Student: The target is a metazoan myosin motor domain-containing protein.

Target sequence: MASFEEAGRYLRSGTKNLVNEVGREGKKQVWIIDESENENKGFLLATILQQKGDRFEVEMEDRTRRDVYIEDTEQMNPIKFDKSEDMAELTYLNEASVLHNLKQRYQSNLIYTYSGLFCVTINPYKVFPIYTDKVVQMYRGKKRCELPPHIYGITDQAYQQVLRSKYLLFVCLFVMYFN

Starting minibinder: MPITILQSFEEVERELERRGLPPDTDRERRLNRLIAEVFRKQPDIVDVTITASLPDPDGSPEIYAFHLDPDNPENLR

In silico complex, binder last:
Amino acid sequence: MASFEEAGRYLRSGTKNLVNEVGREGKKQVWIIDESENENKGFLLATILQQKGDRFEVEMEDRTRRDVYIEDTEQMNPIKFDKSEDMAELTYLNEASVLHNLKQRYQSNLIYTYSGLFCVTINPYKVFPIYTDKVVQMYRGKKRCELPPHIYGITDQAYQQVLRSKYLLFVCLFVMYFN
Amino acid sequence: MPITILQSFEEVERELERRGLPPDTDRERRLNRLIAEVFRKQPDIVDVTITASLPDPDGSPEIYAFHLDPDNPENLR
């Protein structure tokens, strides 16, 4: 029983006080595409001050202001999507949002993220306590939406597809469930 | 379970077509391209694996996997 709580710290983000963060999301924010040779960091966070035709006047995190073409910005998802478990469900699907989601999850030791059909895995180069028999049993027979991202979700999905194949039922039951 | 190594999102899409499975939606294709582009531009993230489960016509369990290696352009297609 306590072992699920240990694994959970590495599979699902903890719930923080999201009410306090709603006030910050009252600001209109965007990602600025940053392709500078020296940084190559991808994207910078900025707050929109006003729109001037095809440009935004924005304030950067360092308080400096600049005008940027709207086409060089990407929409920012609400903060509740910072660690989305399936990126296909992001409100705004763009390069900055994908990178941000993966970084936020990885920084919280969440190495698995679903992406529609796929499971994206970023190697932590550490052993996490998420590969126990109890975790395996937790993922058996569950829908993807019921549990946090894990390679075991992909493995069980493959197993369930085999169970729908009448002629393979006996082999799969003995190999996967009695081994 | 057998794991089949592919080279890219495009190879998975070709497998869907070969097997007569529903193709990716436009949103799913866009997401796949965004993931490839993100890791192409982030050389510090070098050990990423993409996995999926696809049905086999004979009903065998199959898991498909590929690495996103920015030095291998096939992985980014």

Tutor: Every structure and binding outcome here is computed rather than measured.

Student: Were the binder to carry T49V, how would it fare against the starting design?

Tutor: Likely worse, by prediction, so the start remains the incumbent. Binder Thr49, in strand 2, makes a backbone hydrogen bond with target Thr121. Valine preserves it, and binder Phe39 gains contact with target Val120, so the contacts don't explain the decline.

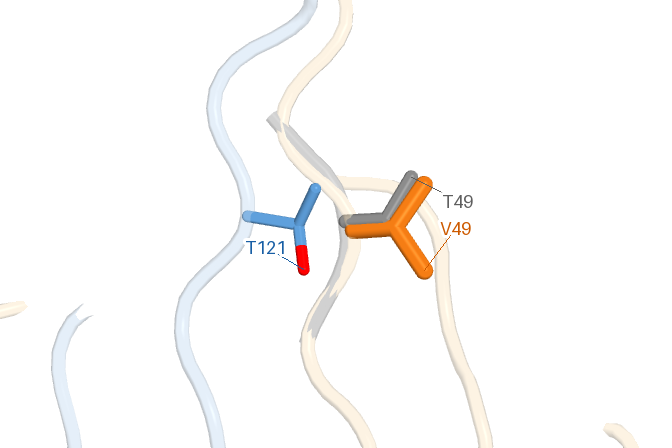
T49V beside target Thr121, with the old side chain gray, the new one orange and target residues blue. In every panel, a dashed line is a polar contact in that particular model; the text counts only contacts that most of the models share.

Student: What does K41R together with T49V do to predicted binding?

Tutor: Decline. Binder Lys41, in helix 2, forms a salt bridge with target Glu95. Arginine, also positive, keeps that bridge, and binder Val49 keeps the backbone bond. Preserving these interactions is apparently not enough.

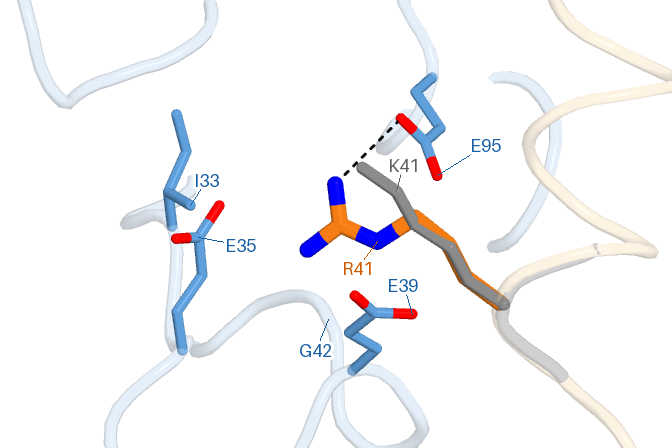
K41R with target Ile33, Glu35, Glu39, Gly42 and Glu95.

Student: Would you expect K41R alone to loosen the binder's hold?

Tutor: Yes, the modelled hold loosens. The salt bridge again survives, but binder Met1 loses target Ala158 and Tyr159, and binder Pro61 also loses Ala158. Whether those distant changes are responsible is unclear.

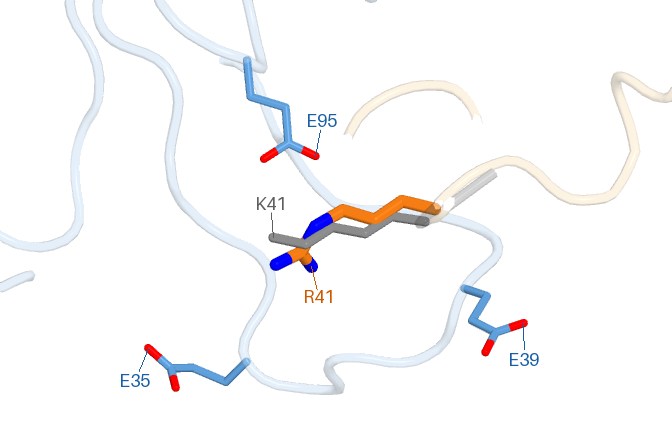
K41R with target Glu35, Glu39 and Glu95.

Student: Would you keep or drop a variant with P2R and S53D?

Tutor: Either way; predicted binding hardly shifts, so the incumbent stays. Binder position 2 has no steady contact as proline or arginine. Binder Ser53 hydrogen-bonds to target Gln161 and the Ala158 backbone, whereas aspartate lies against target Ile154 and Thr155. Both substitutions could be neutral, or they could cancel.

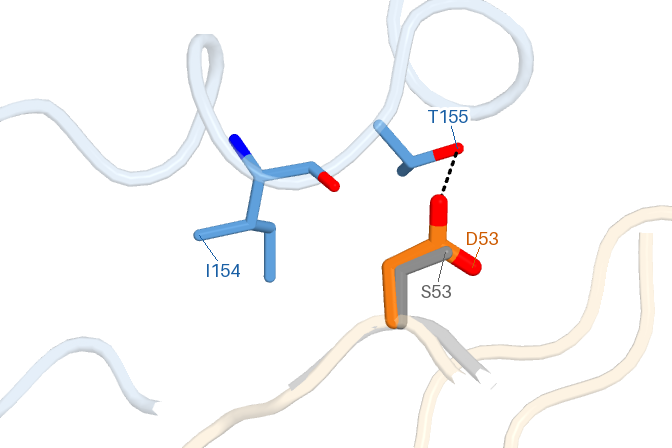
S53D near target Ile154 and Thr155, with the old binder laid onto the new pose.

Student: Does binding survive M1D intact?

Tutor: Yes, it is predicted to be about the same, and the incumbent stands. Binder Met1 rests on target Ala158 and Tyr159, while aspartate finds no lasting partner. Binder Pro61 loses Ala158 too. These contacts seem dispensable, which makes them a poor explanation for the K41R result.

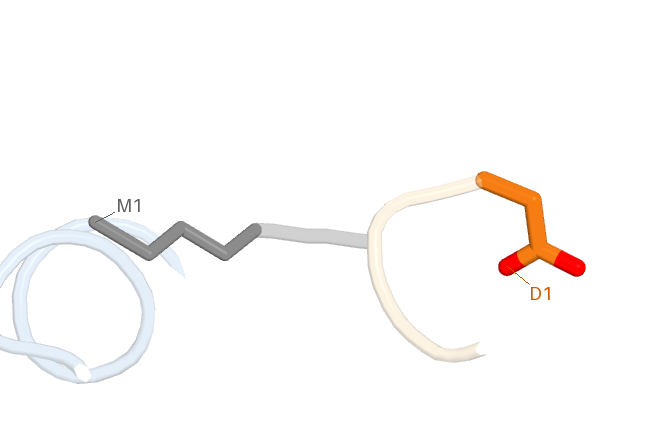
M1D, with the old binder laid onto the new pose and no target residue close enough to draw.

Student: How would a binder carrying L34G fare against the incumbent?

Tutor: Far worse, in the prediction. Binder Leu34, in helix 2, nestles against target Leu93, Asn94, Glu95 and Val98. With glycine, no reliable pose emerges. Glycine removes the nonpolar side chain and tends to destabilize helices, and either effect could be responsible.

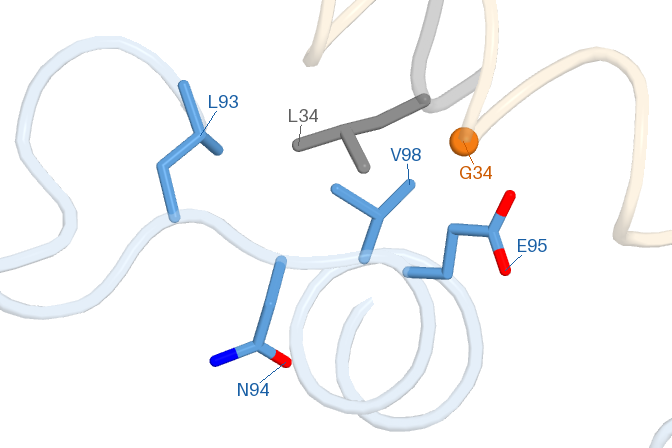
L34G with target Leu93, Asn94, Glu95 and Val98.

Student: Give me a verdict on the predicted effect of L54I with D58V.

Tutor: Improvement. This becomes the incumbent, though neither new side chain steadily touches the target. Binder Leu54 had contacted target Leu117, and loop residue Asp58 had no partner. Elsewhere, binder Phe39 gains target Val120, binder Val46 gains target Tyr125, and binder Gln42 hydrogen-bonds to the backbone of target Lys41. Isoleucine's preference for strands may help strand 2, but this step cannot separate the two substitutions.

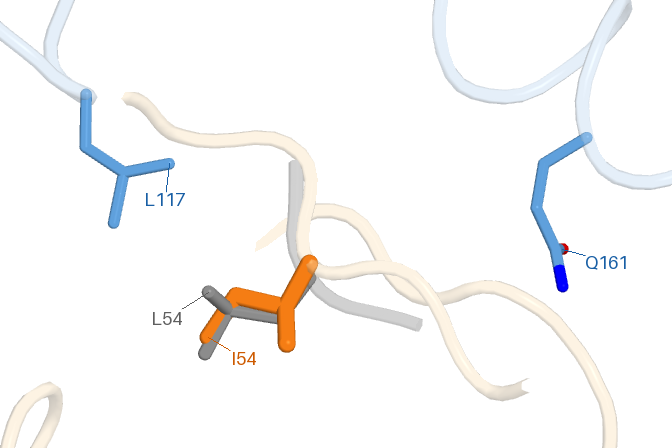
L54I with target Leu117 and Gln161.

Student: Would adding R30E and S53D loosen the hold?

Tutor: Yes, it is expected to loosen. Binder Arg30 donates a hydrogen bond to the backbone of target Leu93, which glutamate cannot do; it only grazes that residue. Binder Ser53, in light contact in this incumbent, becomes an aspartate against target Ile154. The lost bond or the charge beside a nonpolar residue could each be costly.

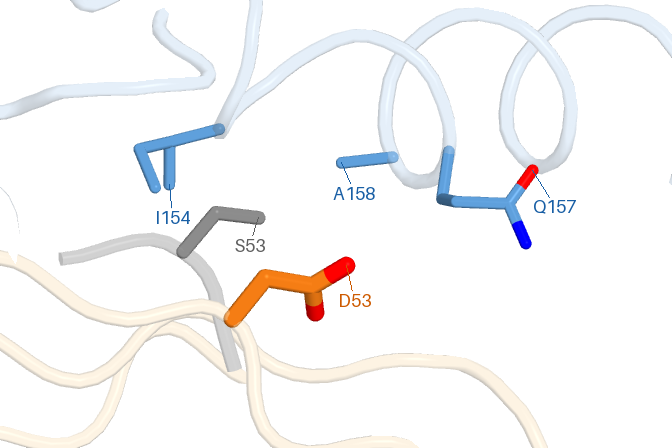
S53D with target Ile154, Gln157 and Ala158.

Student: Keep or drop P2M with D47L?

Tutor: Drop it; computed binding suffers. Binder position 2 still has no steady partner. The binder's loop residue Asp47 hydrogen-bonds to target Asn123 and Tyr125. Leucine retains the backbone bond to Asn123 but loses the side-chain bonds. The pose also shifts, and binder Asn32 leaves target Phe118. That points toward D47L, without isolating it.

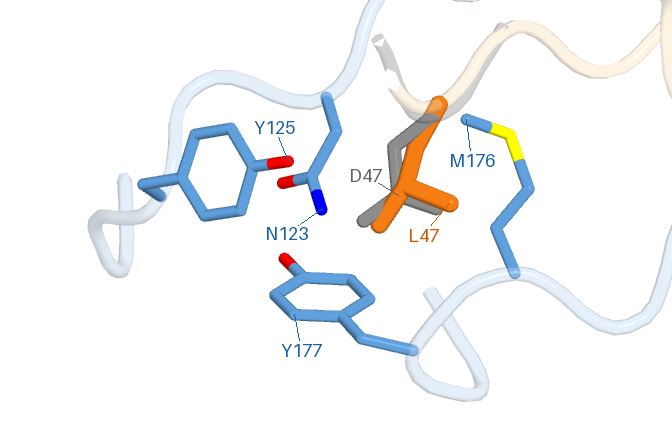
D47L with target Asn123, Tyr125, Met176 and Tyr177.

Student: Does binding come through F9A and P55F intact?

Tutor: No, it is predicted to weaken greatly, and the binder can no longer be placed with confidence. Binder Phe9, in helix 1, meets target Phe118, and binder Pro55 meets target Gln161. Alanine gives up aromatic packing, while phenylalanine replaces a rigid loop residue with a bulky one. Either or both could do the damage.

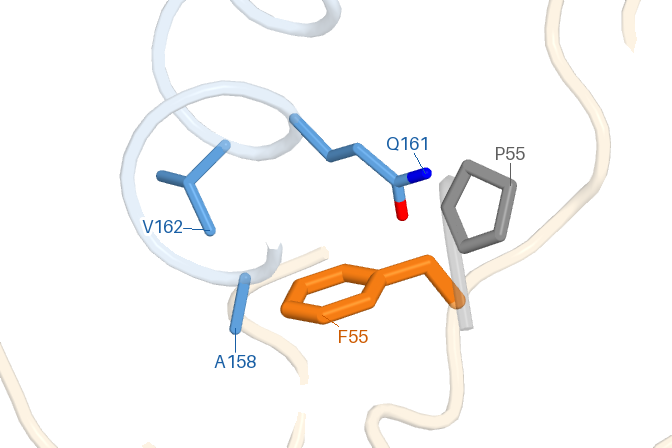
P55F with target Ala158, Gln161 and Val162.

Student: Were the binder to carry I45L and S60G, how would it compare?

Tutor: It is expected to be worse than the incumbent. Both sit in binder loops. Position 45 trades a faint contact with target Ile122 for one with Leu99, and Gly60 brushes target Gln161 where serine had no partner. Binder Val46 loses target Tyr125. That loss or glycine's flexibility might contribute.

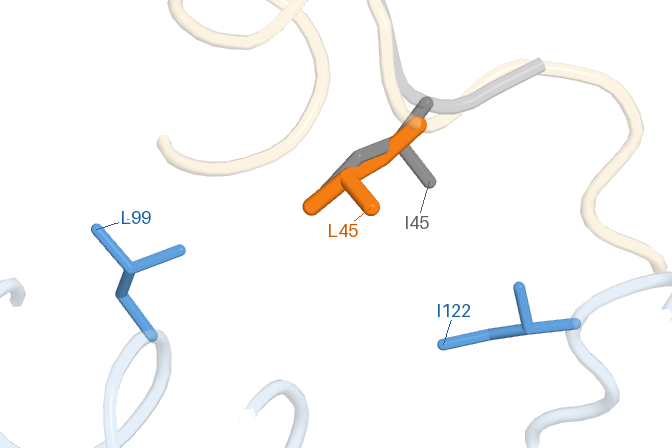
I45L with target Leu99 and Ile122.

Student: Describe the predicted consequence of V38Q with S53Y.

Tutor: Decline. Binder Val38 fits against target Glu95, Val98 and Leu99, and glutamine keeps only Leu99. Its neighbor Phe39 loses target Val120 and Ile122. Binder Tyr53 does settle against target Gln157 and Ala158. A polar side chain in a largely nonpolar patch is a plausible cause, though tyrosine may share the blame.

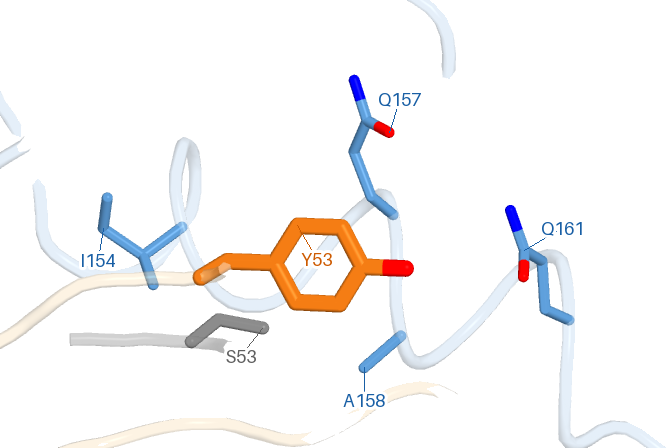
S53Y with target Ile154, Gln157, Ala158 and Gln161.

Student: Would you expect L31Y to loosen the hold?

Tutor: Yes, the predicted loss is large. Binder Leu31, in helix 2, is tucked among target Met87, Ala88, Leu93 and Ser115. Tyrosine yields no trustworthy pose, suggesting that this pocket cannot accommodate its larger ring and polar hydroxyl.

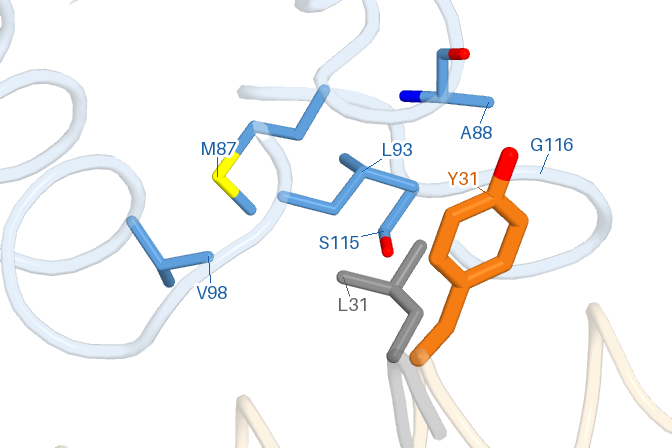
L31Y with target Met87, Ala88, Leu93, Val98, Ser115 and Gly116.

Student: Would you keep S53D on its own?

Tutor: Drop it; predicted binding suffers. Binder Ser53 skims target Leu117, Ile154, Gln157 and Ala158, while aspartate presses against Ala158. It probably pays for bringing a charge to a mostly nonpolar surface without forming a salt bridge. This also means R30E need not have caused the earlier decline.

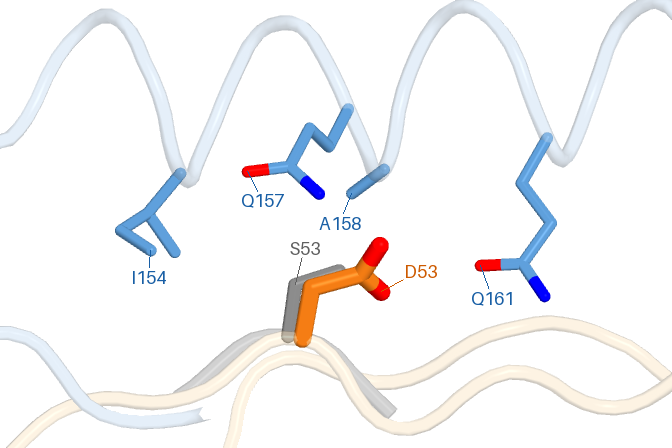
S53D with target Ile154, Gln157, Ala158 and Gln161.

Student: Does binding survive V38I with I63V?

Tutor: Not intact; modelled binding weakens. Binder Ile38 keeps valine's target partners, Glu95, Val98 and Leu99, but binder Phe39 loses target Ile122 and binder Lys41 loses its packing against Glu95. In strand 3, binder Ile63 rests on target Thr155 and Ala158, whereas the shorter valine scarcely reaches that helix. Crowding at one site or a gap at the other could explain it.

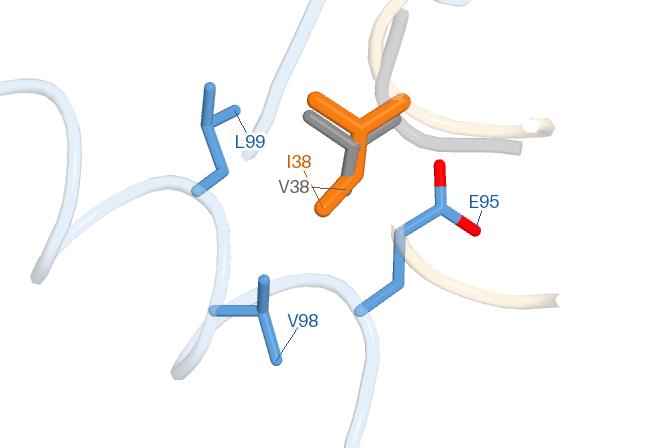
V38I with target Glu95, Val98 and Leu99.

Student: How would the binder fare with P2R alone?

Tutor: Likely better, by prediction, and it becomes the incumbent. Neither proline nor arginine at this strand 1 position steadily contacts the target, so the contacts offer no explanation. Arginine may suit a strand better, since proline lacks a backbone NH. Its benefit may have offset S53D when they were paired, although that step used an earlier incumbent.

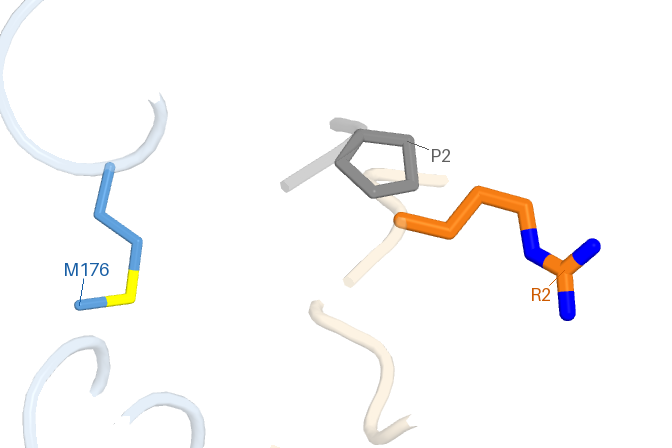
P2R with target Met176.

Student: Which design is best overall?

Tutor: The one carrying P2R, L54I and D58V. It is predicted to bind far better than the start, with a confidently modelled interface.

Final sequence: MRITILQSFEEVERELERRGLPPDTDRERRLNRLIAEVFRKQPDIVDVTITASIPDPVGSPEIYAFHLDPDNPENLR

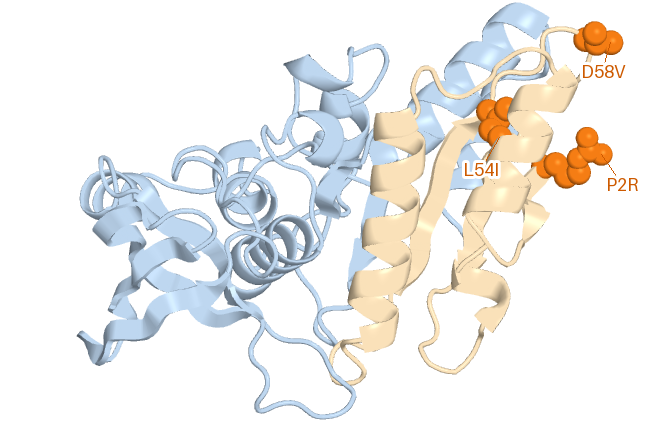
The whole final complex, with the target pale blue, the binder pale orange and side chains that differ from the start as orange spheres.

Student: What does this target want from a binder?

Tutor: The predictions favor aliphatic side chains along binder helix 2, facing the patch around target Met87, Leu93, Val98 and Leu99. The evidence is clearest for binder Leu31 and Leu34, and comes only from paired substitutions for Val38. Paired steps also suggest keeping the binder's aromatic Phe9 against target Phe118, its polar Asp47 by target Asn123 and Tyr125, and its nonpolar Ile63 against target Ala158. Binder Thr49 and Thr51 pair through their backbones with target Thr121 and Cys119.

On the binder, the predictions disfavor tyrosine at 31, glycine at 34 and aspartate in place of the small, neutral Ser53. Even conservative changes can cost: threonine is preferred to valine at 49, and lysine to arginine at 41, opposite target Glu95. The favored substitutions leave this core in place and make no steady target contact themselves, so they may work by supporting the binder's own shape.